# Interface edits in a minibinder against an anti-sigma factor antagonist

The target is an anti-sigma factor antagonist from a Solirubrobacterales bacterium.

Target sequence: MQSNFAVETHITGGVVRLALSGELDLVSTPALERAMDELTPEVELIIIDLRAVEFMDSTGLHGVLRAQQRAHDSSQRFALIRGGDQVQRLFELTGVAEGLTIVDSPGELVEAHGTSWRQAETET

Starting binder sequence: SDDDDGGDAAEAAKERVRQFFRRIMREEQERDLALLEREGPGAFPAILRVYDPYRRQYDAQLAAI

Predicted structure:
Amino acid sequence: MQSNFAVETHITGGVVRLALSGELDLVSTPALERAMDELTPEVELIIIDLRAVEFMDSTGLHGVLRAQQRAHDSSQRFALIRGGDQVQRLFELTGVAEGLTIVDSPGELVEAHGTSWRQAETET
Amino acid sequence: SDDDDGGDAAEAAKERVRQFFRRIMREEQERDLALLEREGPGAFPAILRVYDPYRRQYDAQLAAI
């Protein structure tokens, strides 16, 4: 089974959601890196949305951790929207979930950030 | 041919490299998950160190095409 990997960038005020889809692995992690490269310093919260990721291996997880480190180095907040069971099992087995903010839906992050997703989407 | 015979051949060769490395990485991931289940999360740093050579080999093979 194979699907194309894609990153969709959704910008809402100081919040950027990178919606990933497909397989995140050795071949596709450069696309995540490029999406991170395109973010501006004004971004306050970076969200990696894993809901449409069909497969993630250890290189994919490493790419997510590097994105977290980049956000931290730039004083930007970082969170994930929980993926499917296979994706989340990797987070659990590696123990990295304890160092990440992982939520079940974008709505949980709206309350924490205080900005509604829907208000900023009118500018896309 | 005397000249570059086109992007189709080069792209086909790149796709073979991508599929080769995806297969290797899928097999490696199965072993990594088993190791994590048996040894716990402390095995993860060593797993990550193994992937750096794969990245270099993959990049080098693509560049050679």

All structures and effects on binding are computed rather than measured, and each outcome reflects how a modelled interface is rated.

## The target's Glu23–Val27 loop

The first variant combines the binder edits Phe21→Glu, Asp32→Ile and Tyr58→Glu, and ranks far worse than the starting design. Originally, binder Phe21 lies against target Leu26, binder Tyr58 covers target Leu26 and Val27, and binder Asp32 only grazes target Ser58. The variant cannot be placed reliably on the target. Two carboxylates are probably poor partners for this nonpolar patch, although no edit is tested alone.

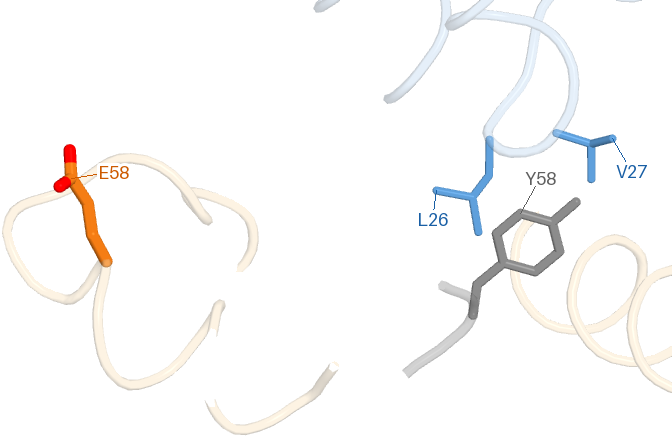
Tyr58→Glu near target Leu26 and Val27, overlaid on the earlier pose, with the old side chain gray, the new one orange and target residues blue. Here and below, any dashes link polar atoms that lie close in one sampled model; the description keeps to bonds found in a majority of the models.

Glu15→Arg, Arg26→Glu and Leu36→Ile together give a large predicted loss. In the starting design, binder Arg26 forms salt bridges with target Glu23 and Asp25 and rests on target Phe55. Binder Leu36 meets target Leu93 and Thr94, while binder Glu15 just reaches target Gln2. No dependable complex emerges for the variant, but a glutamate at position 26 would plausibly turn attraction to the acidic loop into repulsion.

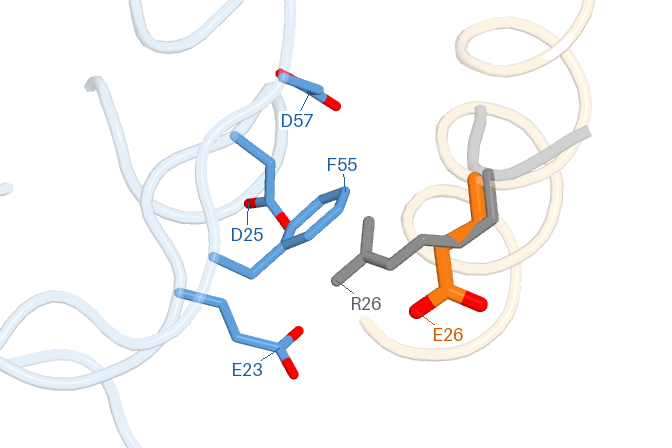
Arg26→Glu with target Glu23, Asp25, Phe55 and Asp57.

With Met25→Asn, Arg26→Phe and Leu36→Val, all in the binder's first helix, predicted binding is greatly reduced. The edits put a polar amide where methionine touches target Leu26, remove the charge paired with target Glu23 and Asp25, and shorten the side chain facing target Leu93 and Thr94. Any of these could contribute, and the variant's position is too uncertain to assign new contacts.

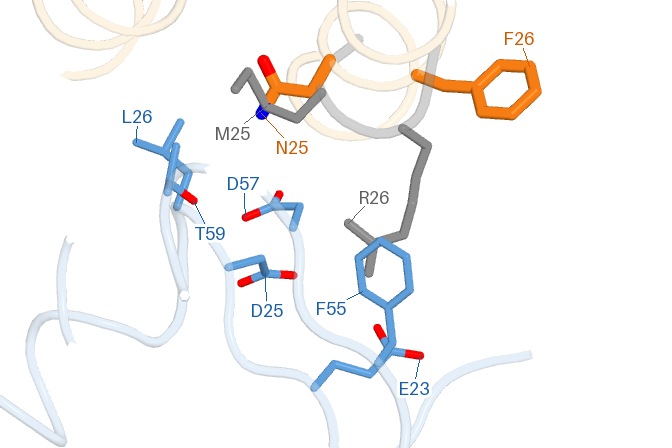
Met25→Asn and Arg26→Phe on the earlier pose, near target Glu23, Asp25, Leu26 and Phe55.

## Around target Phe55 and the Ser58–Leu65 helix

Leu48→Glu, in the binder's second helix, ranks lower than the starting design. Like the leucine, the glutamate lies against target His62, and it adds a hydrogen bond to that residue. However, binder Arg55 loses its hydrogen bond to the backbone of target Leu26 and sits near the like charge of target Arg66. The new bond may not repay these changes or the cost of partly burying a carboxylate.

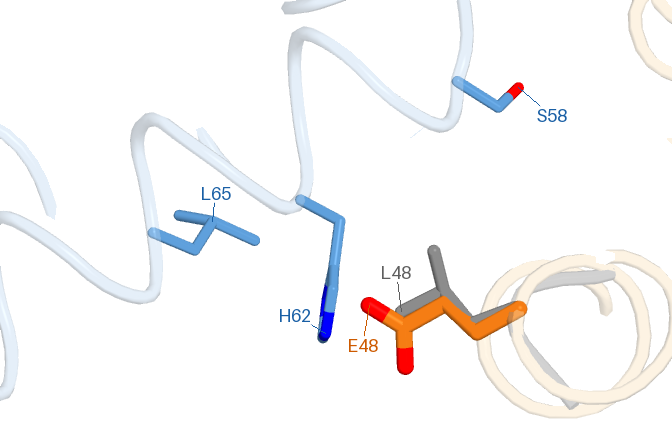
Leu48→Glu beside target Ser58, His62 and Leu65.

Asp2→Ser with Tyr51→Ala gives a predicted gain. Binder position 2, in the N-terminal loop, has no persistent target contact in either form. Binder Tyr51 presses against target Ser58 and Thr59, whereas alanine only brushes Thr59. Binder Phe44 now also reaches target Leu65, although binder Arg55 again loses its bond to the Leu26 backbone. Removing the bulky ring may let the helices settle together more favorably, but the two edits are not separated. Both are carried forward in the best design so far.

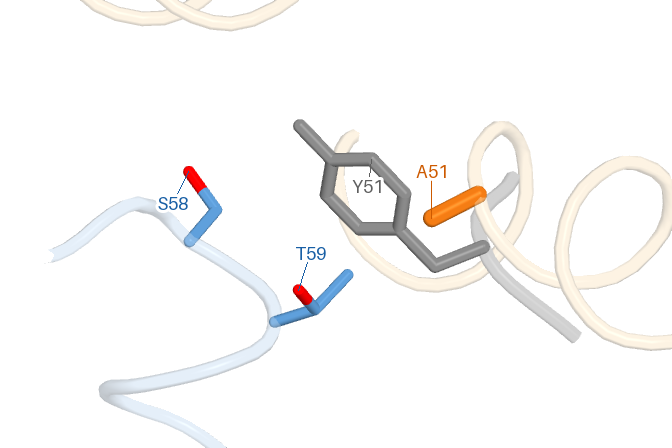
Tyr51→Ala opposite target Ser58 and Thr59.

On this new background, Arg26→Phe alone ranks far lower. The phenylalanine keeps the contact with target Phe55 but cannot form the arginine's salt bridge to target Glu23. This suggests that nonpolar contact is not enough at a site bordered by acidic residues.

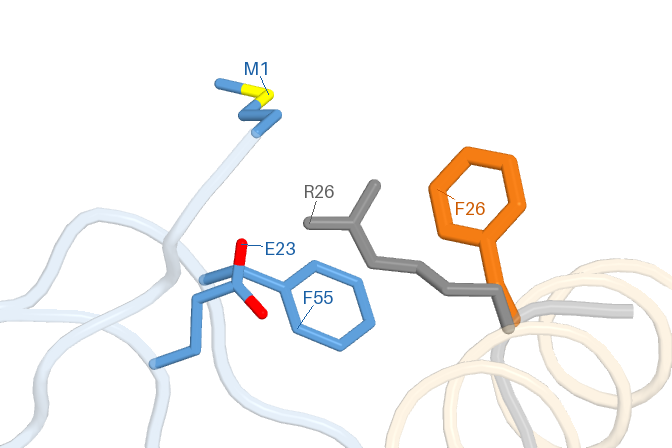
Arg26→Phe with target Met1, Glu23 and Phe55.

Pairing Arg22→Glu with Phe44→Ser sharply reduces predicted binding. In the best design so far, binder Arg22 makes a salt bridge with target Asp25 and leans on target Val27, while binder Phe44 sits among target Ser58, Leu61, Leu65, Thr94 and Val96. The variant has no reliable binding mode. Reversing a paired charge and vacating a largely hydrophobic pocket are both plausible causes.

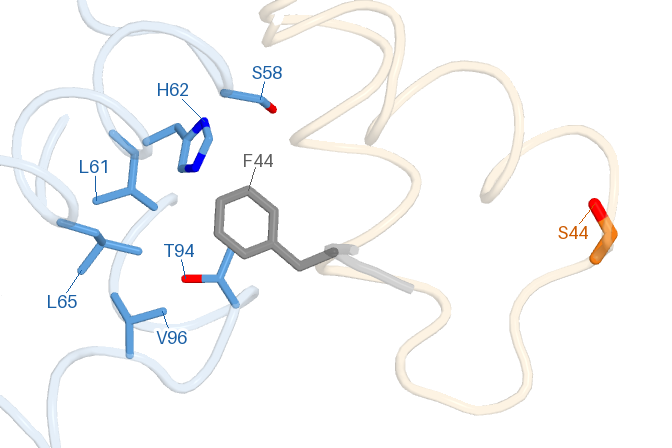
Phe44→Ser on the earlier pose, among target Leu61, Leu65, Thr94 and Val96.

The single edit Gln29→His ranks higher and joins the best design so far. The binder's glutamine lies against target Phe55 and Asp57 and hydrogen-bonds to both the side chain and backbone of target Ser58. Histidine retains the contacts with Phe55 and Asp57 but exchanges the Ser58 bonds for a hydrogen bond to target Gln86. Its flat, less flexible side chain may fit this surface better.

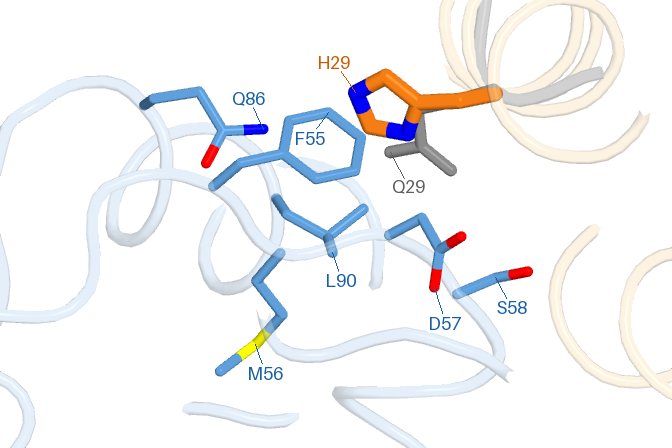
Gln29→His with target Phe55, Asp57, Ser58 and Gln86.

Asp52→Gln leaves predicted binding essentially unchanged. Neither side chain at this position in the binder's second helix engages the target consistently. Binder Arg55 regains its hydrogen bond to the backbone of target Leu26 without evident benefit, and the variant is not adopted.

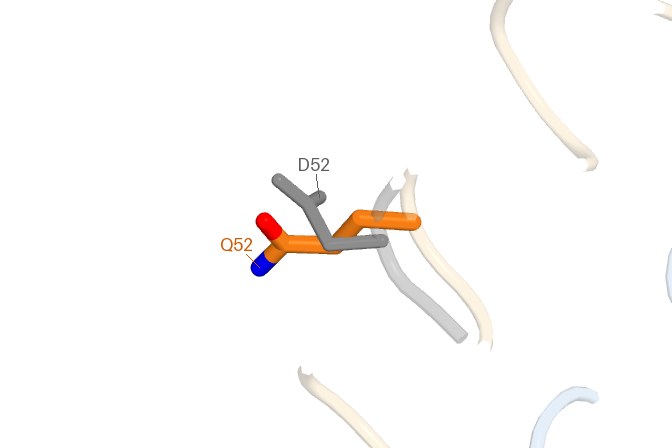
Asp52→Gln, with no target residue near enough to show.

## Contact patches along both binder helices

A variant carrying Arg22→Ser, Arg26→His and Leu36→Met ranks far worse than the best design so far. Binder Ser22 only skims target Glu23 and Asp25, giving up the salt bridge to Asp25 and the contact with target Val27. Binder His26 stays on target Phe55 but offers Glu23 a hydrogen bond in place of a salt bridge. Binder Met36 preserves the contacts with target Leu93 and Thr94. Elsewhere, binder Leu33 meets Leu93 and binder Phe21 leaves target Leu26. The lost charge pairs seem the likeliest cause, though the edits act together.

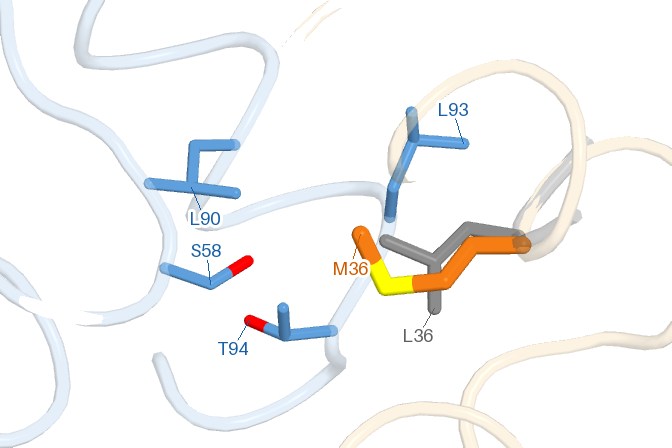
Leu36→Met near target Leu90, Leu93 and Thr94.

When Phe44→Trp, Asp52→Gln and Tyr58→Leu are combined, predicted binding is improved. Binder Trp44 keeps the phenylalanine's contacts with target Leu61, Leu65, Thr94 and Val96 and adds target Ser58, which Phe44 no longer reaches in the preceding best design. Binder Leu58 covers target Leu26 and Val27 as the tyrosine does, so that contact needs no aromatic ring. Binder Gln52 still has no lasting partner, while binder Arg55 recovers its bond to the Leu26 backbone and also touches target Pro30.

Because Asp52→Gln alone is neutral, the gain probably involves the larger indole filling the pocket, a better fit of leucine on the loop, or both. All three edits are carried forward.

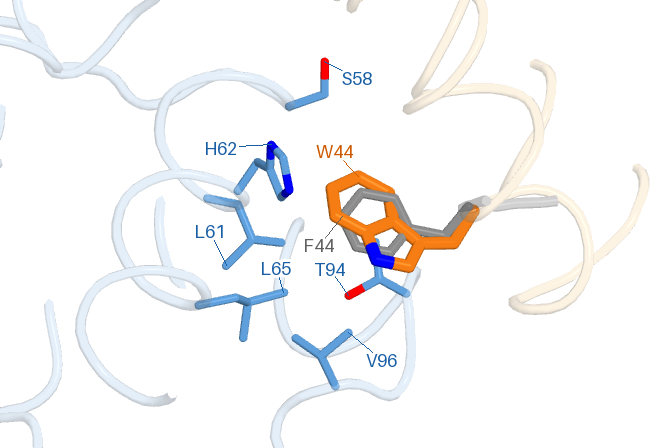
Phe44→Trp among target Ser58, Leu61, Leu65, Thr94 and Val96.

## The first helix and the interface rim

Glu30→Arg produces a large predicted loss. Neither residue makes a stable contact with the target, so the contacts do not explain the result. Binder Glu30 is retained.

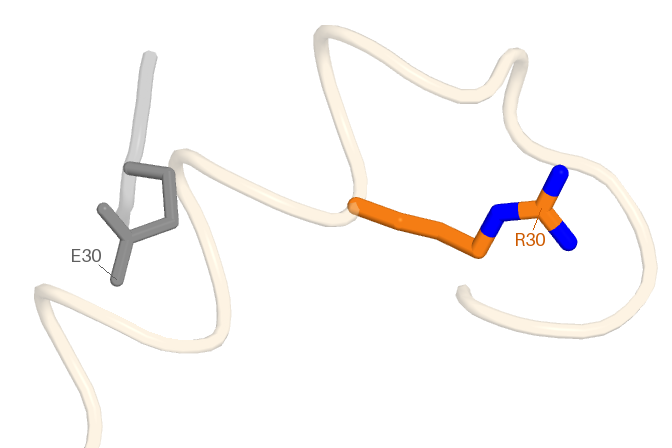
Glu30→Arg, with the earlier binder overlaid on the new pose and no target residue close enough to draw.

Glu28→Gln and Gln57→Glu together rank about level with the best design so far. The pair moves a negative charge from the binder's first helix to its second, between positions that lack sustained target contact before and after. Neither edit is kept.

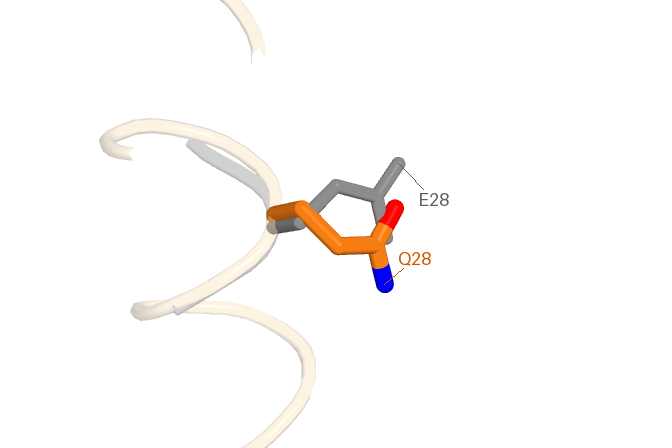
Glu28→Gln, with no target residue within drawing range.

With Gln19→Pro and Arg26→Lys, the design ranks far lower. Beforehand, binder Gln19 rests against target Gln2, and binder Arg26 engages target Glu23 and Phe55. Afterwards, no trustworthy arrangement of the complex is found. Proline lacks a backbone amide hydrogen and may disrupt the first helix, while lysine keeps the charge but lacks arginine's flat guanidinium group. Whether lysine alone would be tolerated remains open.

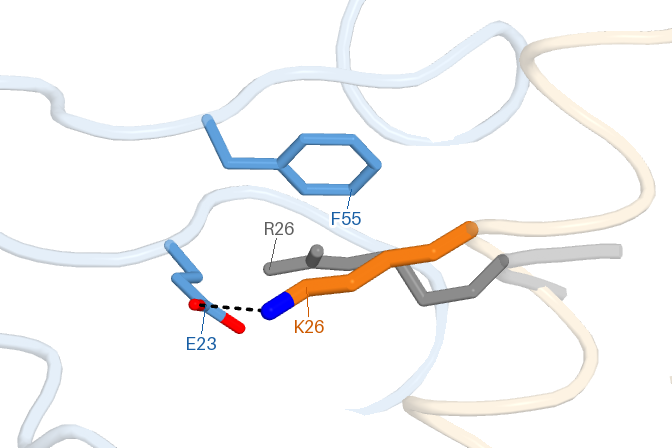
Arg26→Lys beside target Glu23 and Phe55.

Glu15→Asp has no appreciable effect on predicted binding. The shorter acid trades a glancing contact with target Gln2 for an equally marginal one with target Met1, consistent with a peripheral position. The binder keeps Glu15.

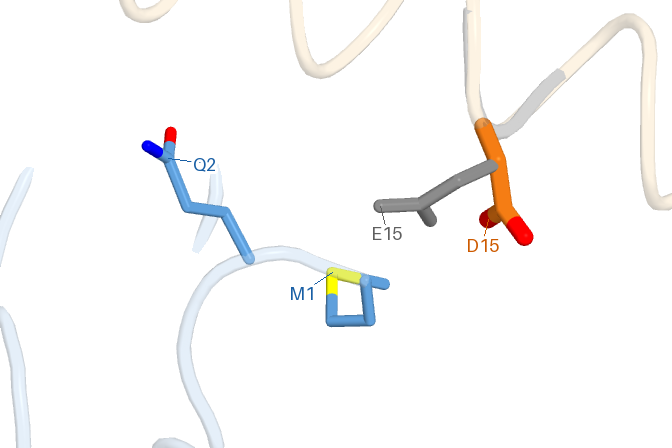
Glu15→Asp near target Met1 and Gln2.

Combining Asp8→Glu with Glu15→Asp also ranks about the same. Binder position 8 has no regular target partner in either form, and position 15 loses its faint contact with target Gln2. The length of these acidic side chains appears to matter little, and the best design so far stands.

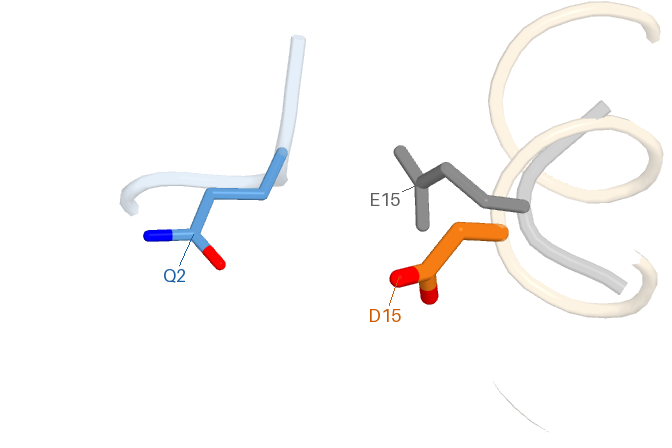
Glu15→Asp shown with target Gln2.

## The central face and the loop between the binder helices

Met25→Lys, Trp44→Phe and Ala51→Leu bring a large predicted loss. Binder Lys25 leaves target Leu26, touches target Phe55 and forms salt bridges with target Glu23 and Asp25. Meanwhile, binder Arg22 loses its own bridge to Asp25 and hydrogen-bonds to target Gln2, and binder Arg18 and Phe21 come away from target Val27 and Leu26, respectively. Binder Phe44 falls short of target Leu65, binder Leu51 presses on target Thr59, and binder Leu33 picks up target Leu90 and Leu93.

No edit can be singled out. The lysine may compete with Arg22 while uncovering the loop's nonpolar residues, and the other edits reverse the size changes at positions 44 and 51 that accompany earlier gains. New salt bridges evidently do not guarantee a higher rank.

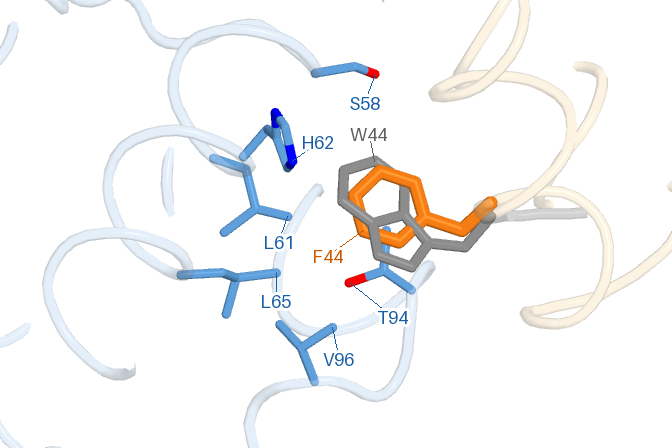
Trp44→Phe among target Ser58, Leu61, Leu65, Thr94 and Val96.

The variant with Leu48→Phe and Tyr54→Phe ranks worse. Binder Phe48 lies against target His62 as leucine does, and binder Phe54 makes fuller contact with target Leu26 than the tyrosine. These contacts offer no clear reason for the loss, although a rigid ring may fit less comfortably at position 48.

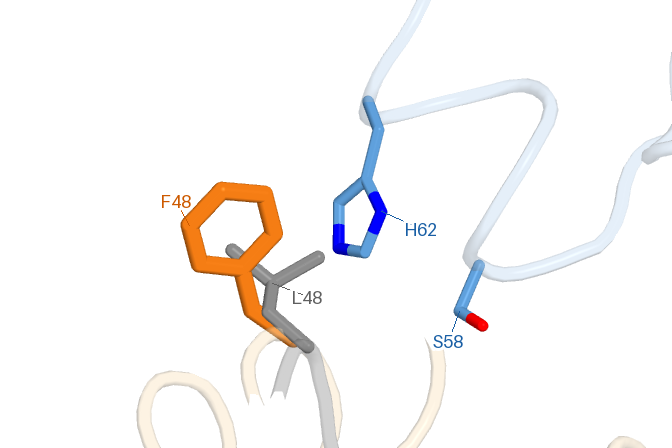
Leu48→Phe next to target Ser58 and His62.

For Gly40→Asn, in the loop joining the binder's helices, predicted binding is greatly reduced. The glycine only just reaches target Leu93, and the variant cannot be positioned with confidence. Glycine allows backbone angles that are costly for most residues, so its role may be to shape the turn leading into binder Pro41 and Trp44.

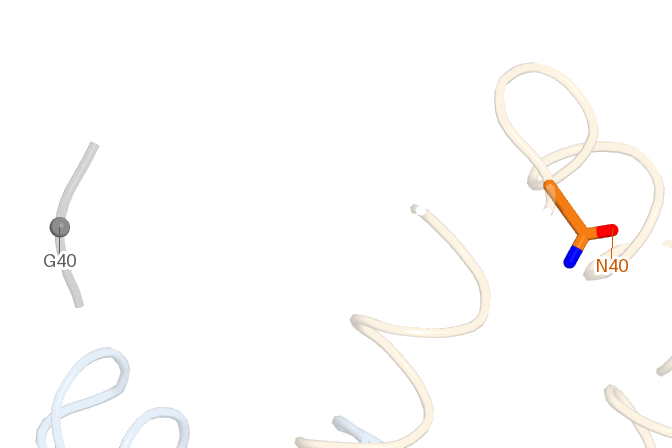
Gly40→Asn on the earlier pose, with no target residue near enough to show.

## The complete interface

The best design overall is the variant that introduces Phe44→Trp, Asp52→Gln and Tyr58→Leu on top of Asp2→Ser, Tyr51→Ala and Gln29→His. It ranks far better than the starting design, and its interface is predicted with confidence.

Final binder sequence: SSDDDGGDAAEAAKERVRQFFRRIMREEHERDLALLEREGPGAWPAILRVAQPYRRQLDAQLAAI

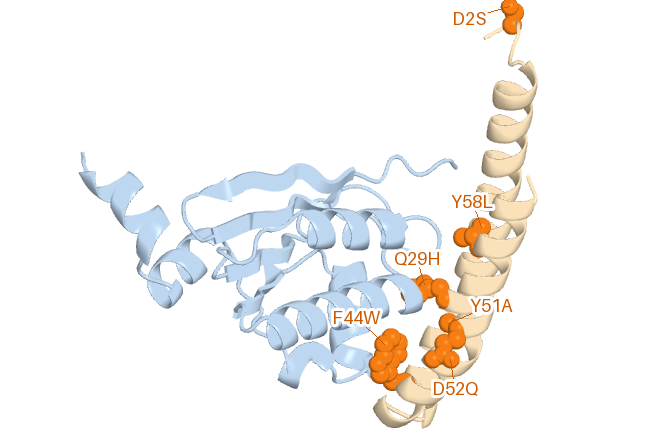
The final complex, with the target pale blue, the binder pale orange and side chains that differ from the start shown as orange spheres.

At the target's Glu23–Val27 loop, the predictions favor positive charge alongside nonpolar cover. Binder Arg22 pairs with target Asp25, and binder Arg26 pairs with target Glu23 while resting on Phe55. Every variant that replaces either arginine ranks far worse, although only Arg26 is edited alone. Hydrophobic side chains at binder positions 21, 25 and 58 cover target Leu26 and Val27, helped by binder Arg18 and by Arg55, which also hydrogen-bonds to target Thr29 and the Leu26 backbone.

On the target's helical surface, the predictions favor a large aromatic residue at binder position 44, with tryptophan spanning target Ser58, Leu61, Leu65, Thr94 and Val96 in the best design. They also favor binder Leu48 against target His62, binder His29 against target Phe55 and Asp57, and probably a small residue at position 51. The histidine's bond to target Gln86 is absent from the final complex, so shape may be its more lasting contribution. Binder Asp32 hydrogen-bonds to target Ser58, binder Leu36 and Pro41 cover the target's Leu93–Thr94 patch, and binder Glu37 pairs with target Arg89, though none of these is tested individually.

The predictions argue against replacing binder Gly40, reversing the charge of Glu30 or placing glutamate at position 48. On the less direct evidence of combined edits, they also disfavor swapping the hydrophobic residues over target Leu26 for polar ones, shrinking binder position 44 and putting proline in the first helix.